Designing a minibinder against NrdR

The target is the bacterial transcriptional repressor NrdR: MHCPICQLTDTKVIDSRLMPEGFSVRRRRKCEGCDNRFTTYEKIQIQMPAVLKHDGRRESYNREKILSGLKKASQKRPVSTEDLETLMEKVEKHMLEHFPKEVPSNVIGELTMKELLHLDPVAYTRFASFYWDYKDIEGFVSSLLKNLTASKGVEREQLQQ

The starting minibinder is: HSPEDRARIKELEKELRRYKKRLFILVAQIYMRERSGDESEESKKIMQRLYEEVDETLQIIKDIKEEIARLQ

Predicted starting complex, target first:
């Protein structure tokens, strides 16, 4: 693995951690030439489902596109790279379990938004503001609020009337 | 559909996006207050107001969607 600073190939793994979902390994690496430390992630090559767009087109799942949006939304927030990788693995696990061949693009977005709300509500609002055009927001919002408040004795039946 | 109708729909779609963004902000505010665990009477009043704002915002969104549908 090349050092990102001096580009020497003499880098060594100094720590390894299996990510909670078991599909990737996080490694800390040290350059023997310039002493720079950096992190790499190693993943099992799993075929992800195709993304089904609203117009019926299919495209390849692009993890880095989603991760880029998450990083932008979480700028200056107490959200680590590891937090975002863990979030992505939860979303991808759900995709593999429930959508073996293809997944609607809105399902990916909804899963990501649900996980981001629990992780950092400010990043959640920034991500929603920049990356989503929701056509059925009422159902999504009702689902989010049902878990937060129905168990606390607040009745939300008025939202349906 | 007339050019005026298409222009009105475009304006309404911009308004719809604004209120959808407002709704997501309200959800985040409710989430943060719920997780704080504050059970004071003042906190309960604020929480009630946040839920009222959700209901009001949902009604505005519904009204905008109905107007768009009428013009299409």
């Amino acid at each position: 693995m090349h050092c990102p600073i001096c580009q020497l190939t003499d880098t060594k793994v100094i720590d390894s951690r299996l990510m909670p979902e078991g599909f990737s390994v996080r490694r800390r690496r040290k350059c023997e030439g310039c002493d720079n430390r950096f992190t790499t992630y190693e993943k099992i090559q799993i075929q992800m489902p195709a993304v089904l767009k609203h117009d019926g087109r299919r495209e390849s799942y692009n993890r880095e596109k989603i991760l880029s949006g998450l990083k932008k939304a979480s700028q200056k927030r107490p959200v680590s790279t590891e937090d975002l990788e863990t979030l992505m693995e939860k979303v991808e696990k759900h995709m593999l379990e429930h959508f073996p061949k293809e997944v609607p693009s809105n399902v990916i977005g909804e899963l990501t938004m649900k996980e981001l709300l629990h992780l950092d509500p400010v990043a959640y609002t920034r991500f929603a503001s920049f990356y989503w055009d929701y056509k059925d927001i009422e159902g999504f919002v009702s689902s989010l609020l049902k878990n937060l408040t129905a168990s606390k004795g607040v009745e939300r039946e008025q939202l349906q009337q | 559909h007339s050019p005026e109708d298409r222009a009105r729909i475009k304006e309404l779609e911009k308004e719809l996006r604004r209120y959808k963004k407002r709704l997501f902000i309200l959800v985040a505010q409710i989430y943060m207050r719920e997780r704080s665990g504050d059970e004071s009477e003042e906190s309960k009043k604020i929480m009630q107001r946040l839920y009222e704002e959700v209901d009001e915002t949902l009604q505005i969104i519904k009204d905008i969607k109905e107007e768009i549908a009428r013009l299409q």

All structures and binding effects described here are computed predictions, not measurements.

Does K20->Y in the binder improve, impair or maintain binding? It likely improves it. On the binder's first helix, K20 touches the target's I137 and hydrogen bonds to the backbone of Y134. Tyrosine gives up that bond but lies against both residues and W132, suggesting that a ring suits this aromatic loop. The variant becomes the current lead.

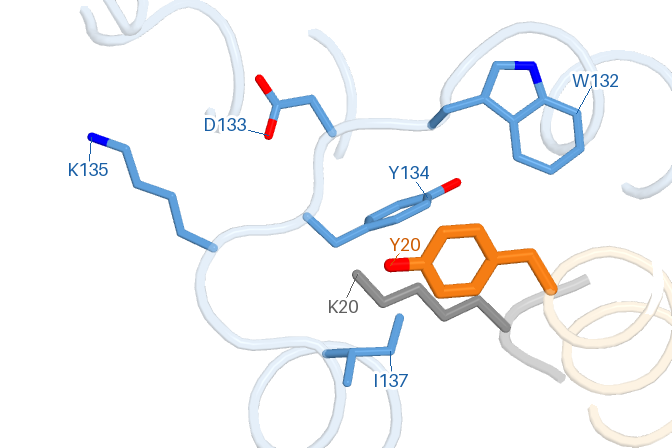
K20->Y beside target W132, Y134 and I137, with the old side chain gray, the new one orange and target residues blue. Here and below, any dashes link polar atoms that lie close in one sampled model; the text follows the consensus of the predictions, so the two can differ.

How should Y31->E rank against the current lead? Far below it in predicted binding. The binder's Y31 nestles among the target's L117, H118, P121 and L148, hydrogen bonding to H118. With glutamate, no reliable complex emerges, plausibly because a short, charged side chain cannot fill this largely nonpolar pocket.

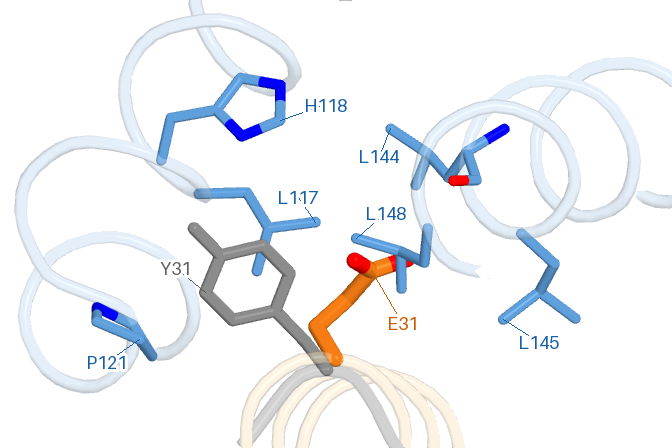
Y31->E overlaid on the earlier design's pose, near target L117, H118, P121 and L148.

What happens to binding with Y20->R + F24->M? It likely goes down. Arginine gains a salt bridge to the target's E138 but leaves W132 and Y134. One helical turn along, methionine keeps phenylalanine's contacts with target Y124, A128 and I137 but misses Y134 and F140. Either lost ring could be responsible.

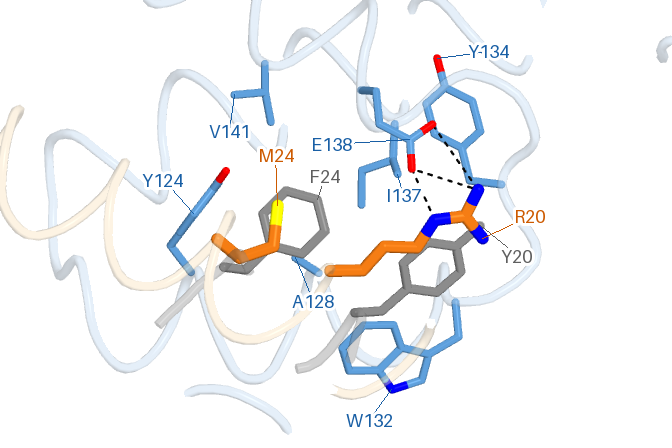
Y20->R + F24->M with target Y124, W132, Y134, I137 and E138.

Where does A28->L + Y31->W land relative to the current lead? Far below it in the predictions, with no dependable bound arrangement. The binder's small A28 sits against the target's Y124, and Y31 already occupies the neighboring pocket. Both mutations add bulk, so crowding at either site is a reasonable guess.

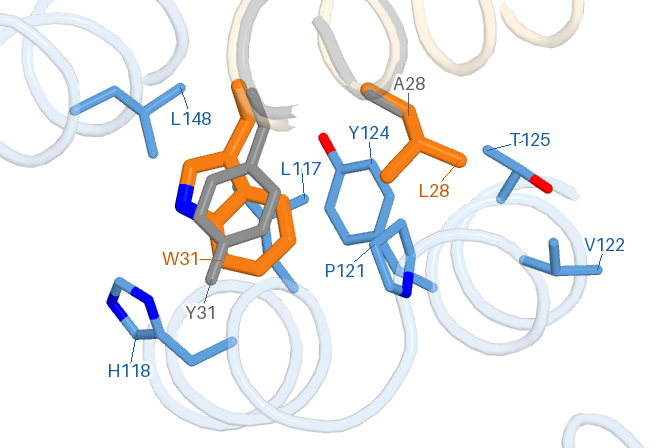
A28->L + Y31->W overlaid on the earlier design's pose, near target H118, P121 and Y124.

Does K10->A + K21->M reduce affinity? No, it is predicted to raise it greatly, and both mutations join the current lead. Neither first-helix lysine has a steady partner on the target, nor does the new alanine. Methionine, however, reaches the target's A128, S129 and W132. That added packing is an appealing explanation, though the two mutations are not tested separately.

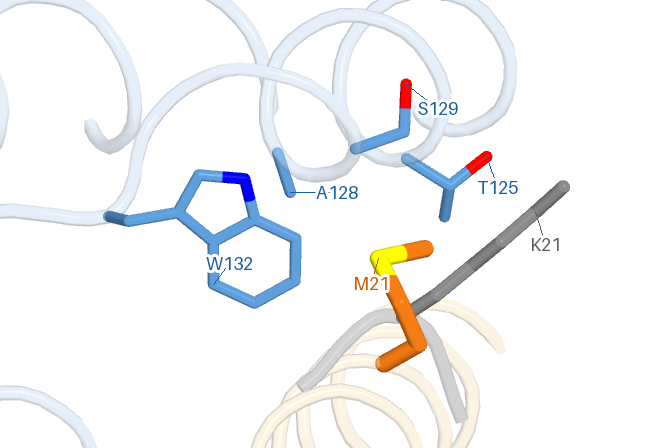
K21->M with target T125, A128, S129 and W132.

Does Y20->R alone improve, impair or maintain binding? It likely impairs it badly. Arginine keeps the target's I137, bridges to E138 and hydrogen bonds to the K135 backbone, but loses W132 and Y134. The binder's M21 and F24 also lose contacts with that aromatic pair. The new polar bonds apparently cannot replace ring packing.

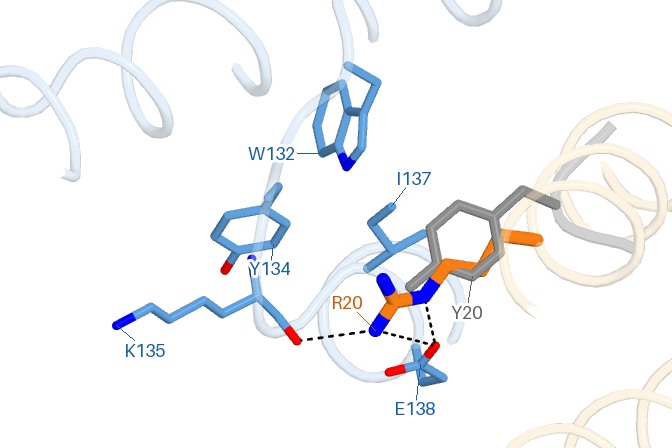
Y20->R with target W132, Y134, K135, I137 and E138.

How should Y31->H + E34->F + L58->Y rank against the current lead? Far lower, with no convincing complex predicted. The variant shrinks the ring at 31, removes E34's salt bridge to the target's K152, and enlarges a second-helix residue beside target E138. An underfilled pocket at 31 is one of several possible causes.

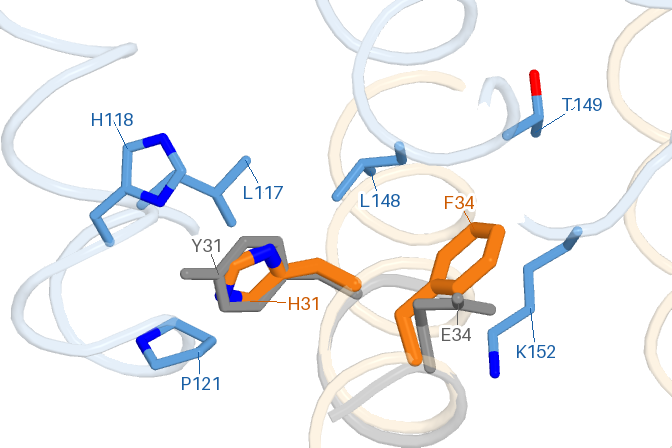
Y31->H + E34->F with target H118, P121, L148 and K152.

What happens to binding with Y31->R + Q48->S + D55->L? It likely drops sharply, and the binder cannot be placed reliably. Q48 and D55, on its second helix, have no lasting target contacts in the current lead. Suspicion therefore falls on putting a charge among the target's L117, P121 and L148, although the other mutations may matter.

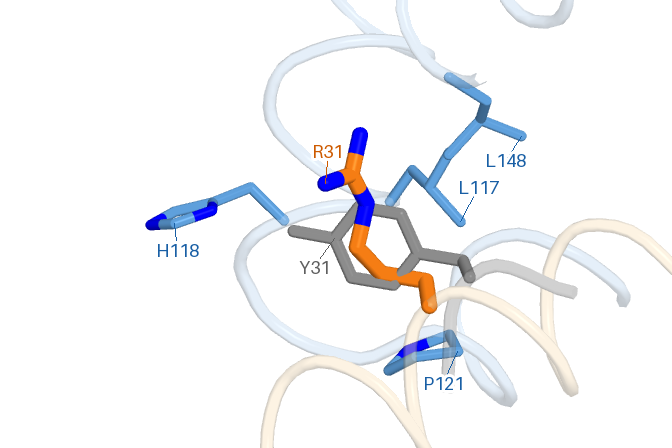
Y31->R with target L117, H118, P121 and L148.

Where does M21->S + L23->V land relative to the current lead? On par in predicted binding, so neither mutation is kept. Serine only grazes the target's S129 and W132, while valine holds V141 but loses I137. New contacts from the binder's F24, I25 and L58 may compensate. Methionine at 21 thus seems dispensable, at least in this combination.

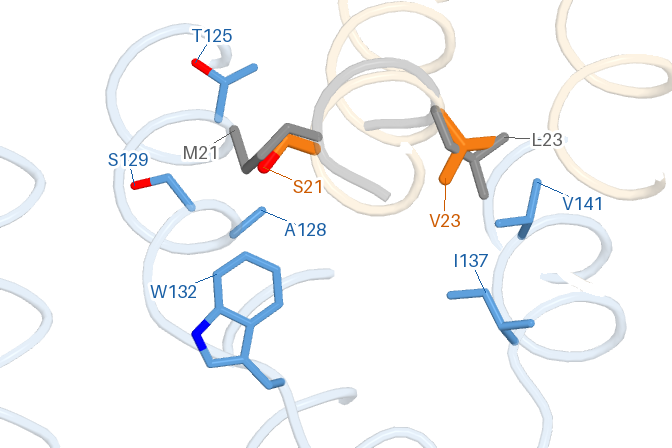
M21->S + L23->V with target S129, W132, I137 and V141.

Does L23->F reduce affinity? Yes, the predicted loss is large. Leucine rests against the target's I137 and V141, whereas phenylalanine yields no trustworthy complex. Both are hydrophobic, and the smaller valine is tolerated in the previous variant, so the ring is probably too bulky.

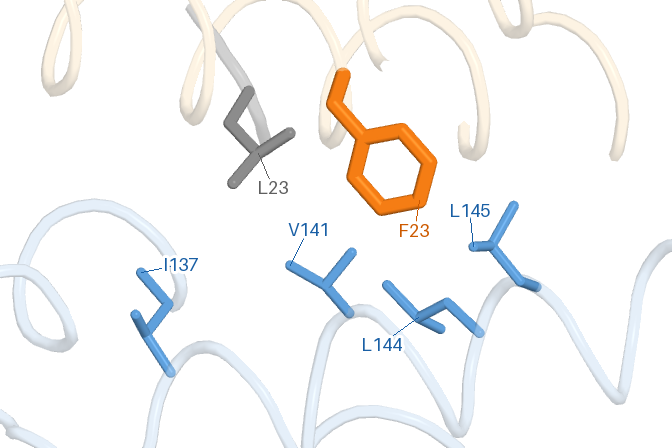
L23->F with target I137, V141, L144 and L145.

Does E34->I + Y51->W improve, impair or maintain binding? It likely impairs it severely. Isoleucine keeps the target's L148 but loses K152 and its salt bridge. On the second helix, tryptophan keeps target L145 and trades L159 for T149 and R156. Several first-helix contacts shift too, leaving the cause unclear.

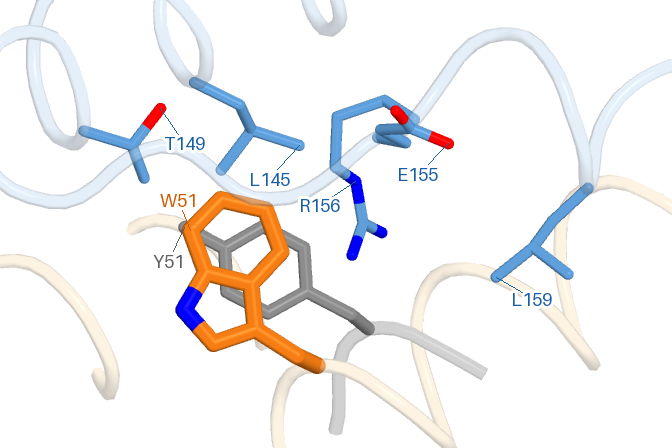
Y51->W with target L145, T149, R156 and L159.

How should M32->I + E34->I + L58->F rank against the current lead? Above it in predicted binding, and all three mutations are carried forward. I32 keeps methionine's contact with the target's P121. I34 lies against target L148 and K152 without the salt bridge, and F58 adds V141 to leucine's contact with E138. Broader nonpolar packing may help, but no single mutation can take credit. Since E34->I appears here too, the previous setback more plausibly involves tryptophan at 51.

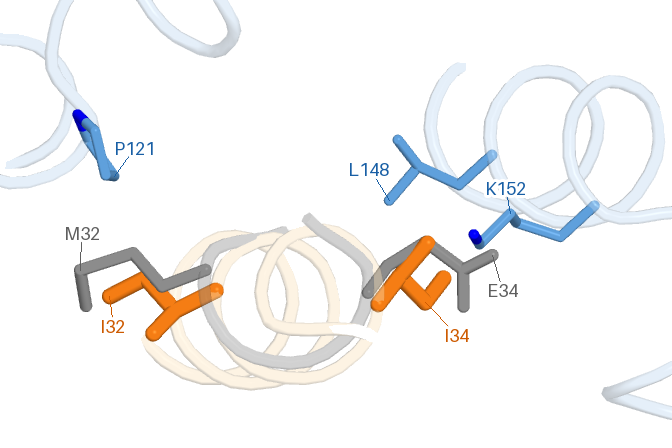
M32->I + E34->I with target P121, L148 and K152.

What happens to binding with F24->I + Y51->V? It likely falls steeply. The binder's F24 reaches into a hydrophobic patch, and isoleucine loses the target's M113, Y134, F140 and V141 there, despite gaining T125 and a backbone hydrogen bond to Y124. Valine at 51 swaps target L159 for V154. The missing ring at 24 looks the likelier cause, though it is not isolated.

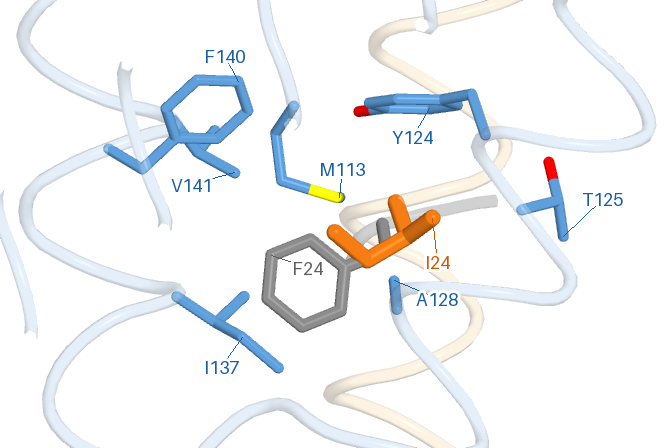
F24->I with target M113, Y124, A128, I137 and F140.

Where does Y51->L land relative to the current lead? About level in the predictions, and tyrosine stays. Tyrosine leans on the target's R156 and L159, while leucine merely brushes V154, E155 and R156. Those tyrosine contacts seem to contribute little.

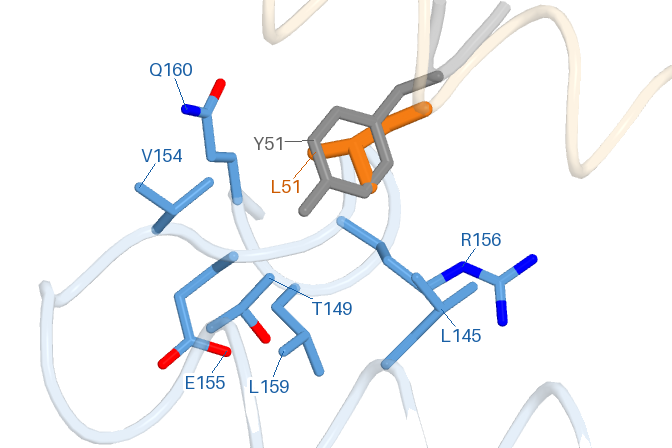
Y51->L with target V154, E155, R156 and L159.

Does F58->D reduce affinity? Yes, predicted binding is far weaker, with no credible bound structure. Phenylalanine covers the target's E138 and V141. Aspartate removes that nonpolar surface and would bring a negative charge near E138, probably adding repulsion.

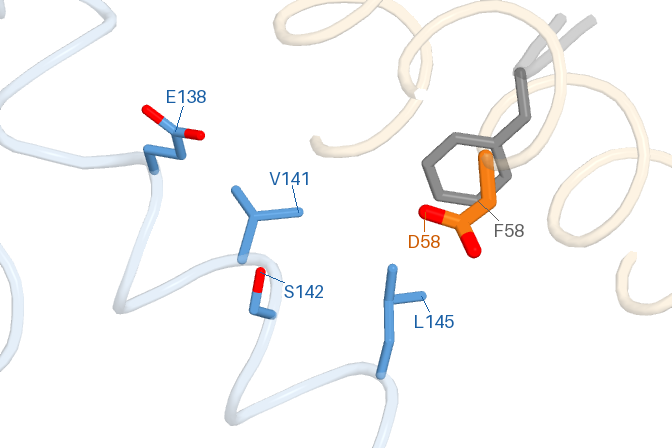
F58->D with target E138, V141, S142 and L145.

Does Q48->I + Y51->L + D55->T improve, impair or maintain binding? It likely impairs it greatly, leaving the binder's placement uncertain. Y51->L alone is tolerated, which points to the other mutations or the combination. Neither Q48 nor D55 steadily touches the target, so contacts do not explain the result. Two beta-branched side chains might destabilize the second helix.

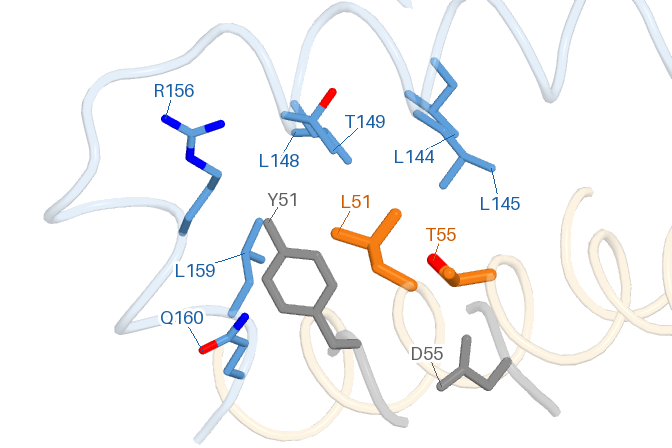
Y51->L + D55->T with target L145, T149, R156 and L159.

The best design carries K10->A + K20->Y + K21->M + M32->I + E34->I + L58->F. It has a confidently modelled interface and is predicted to bind far better than the start.

Its sequence is: HSPEDRARIAELEKELRRYYMRLFILVAQIYIRIRSGDESEESKKIMQRLYEEVDETFQIIKDIKEEIARLQ

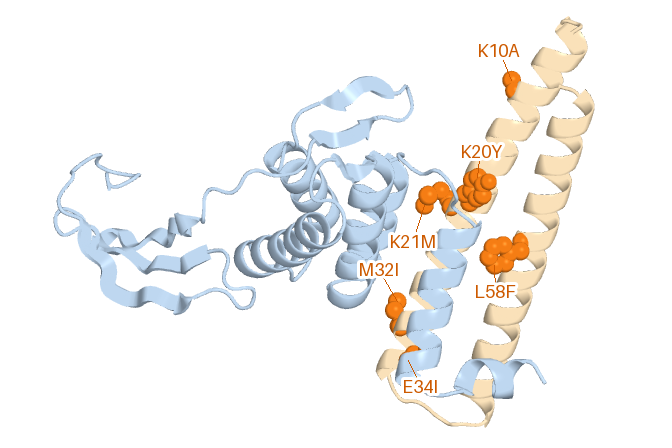
The final complex, with the target pale blue, the binder pale orange and side chains changed from the start as orange spheres.

Against NrdR, the predictions favor a hydrophobic first-helix face built around three rings. The binder's Y20 meets the target's W132 loop, F24 fills the patch around M113, Y124 and F140, and Y31 occupies the pocket of L117, H118, P121 and L148. Every variant that replaces one of them fares worse, though F24 is only changed alongside other positions.

Around these rings, the predictions favor a modest aliphatic side chain at 23 and perhaps a small one at 28. Methionine at 21, isoleucines at 32 and 34, and phenylalanine at 58 do well in combination, while 51 accepts tyrosine or leucine. The changes to avoid are arginine at 20, a bulky ring at 23, charge at 31, aspartate at 58 and, more tentatively, tryptophan at 51 or beta-branched residues at 48 and 55.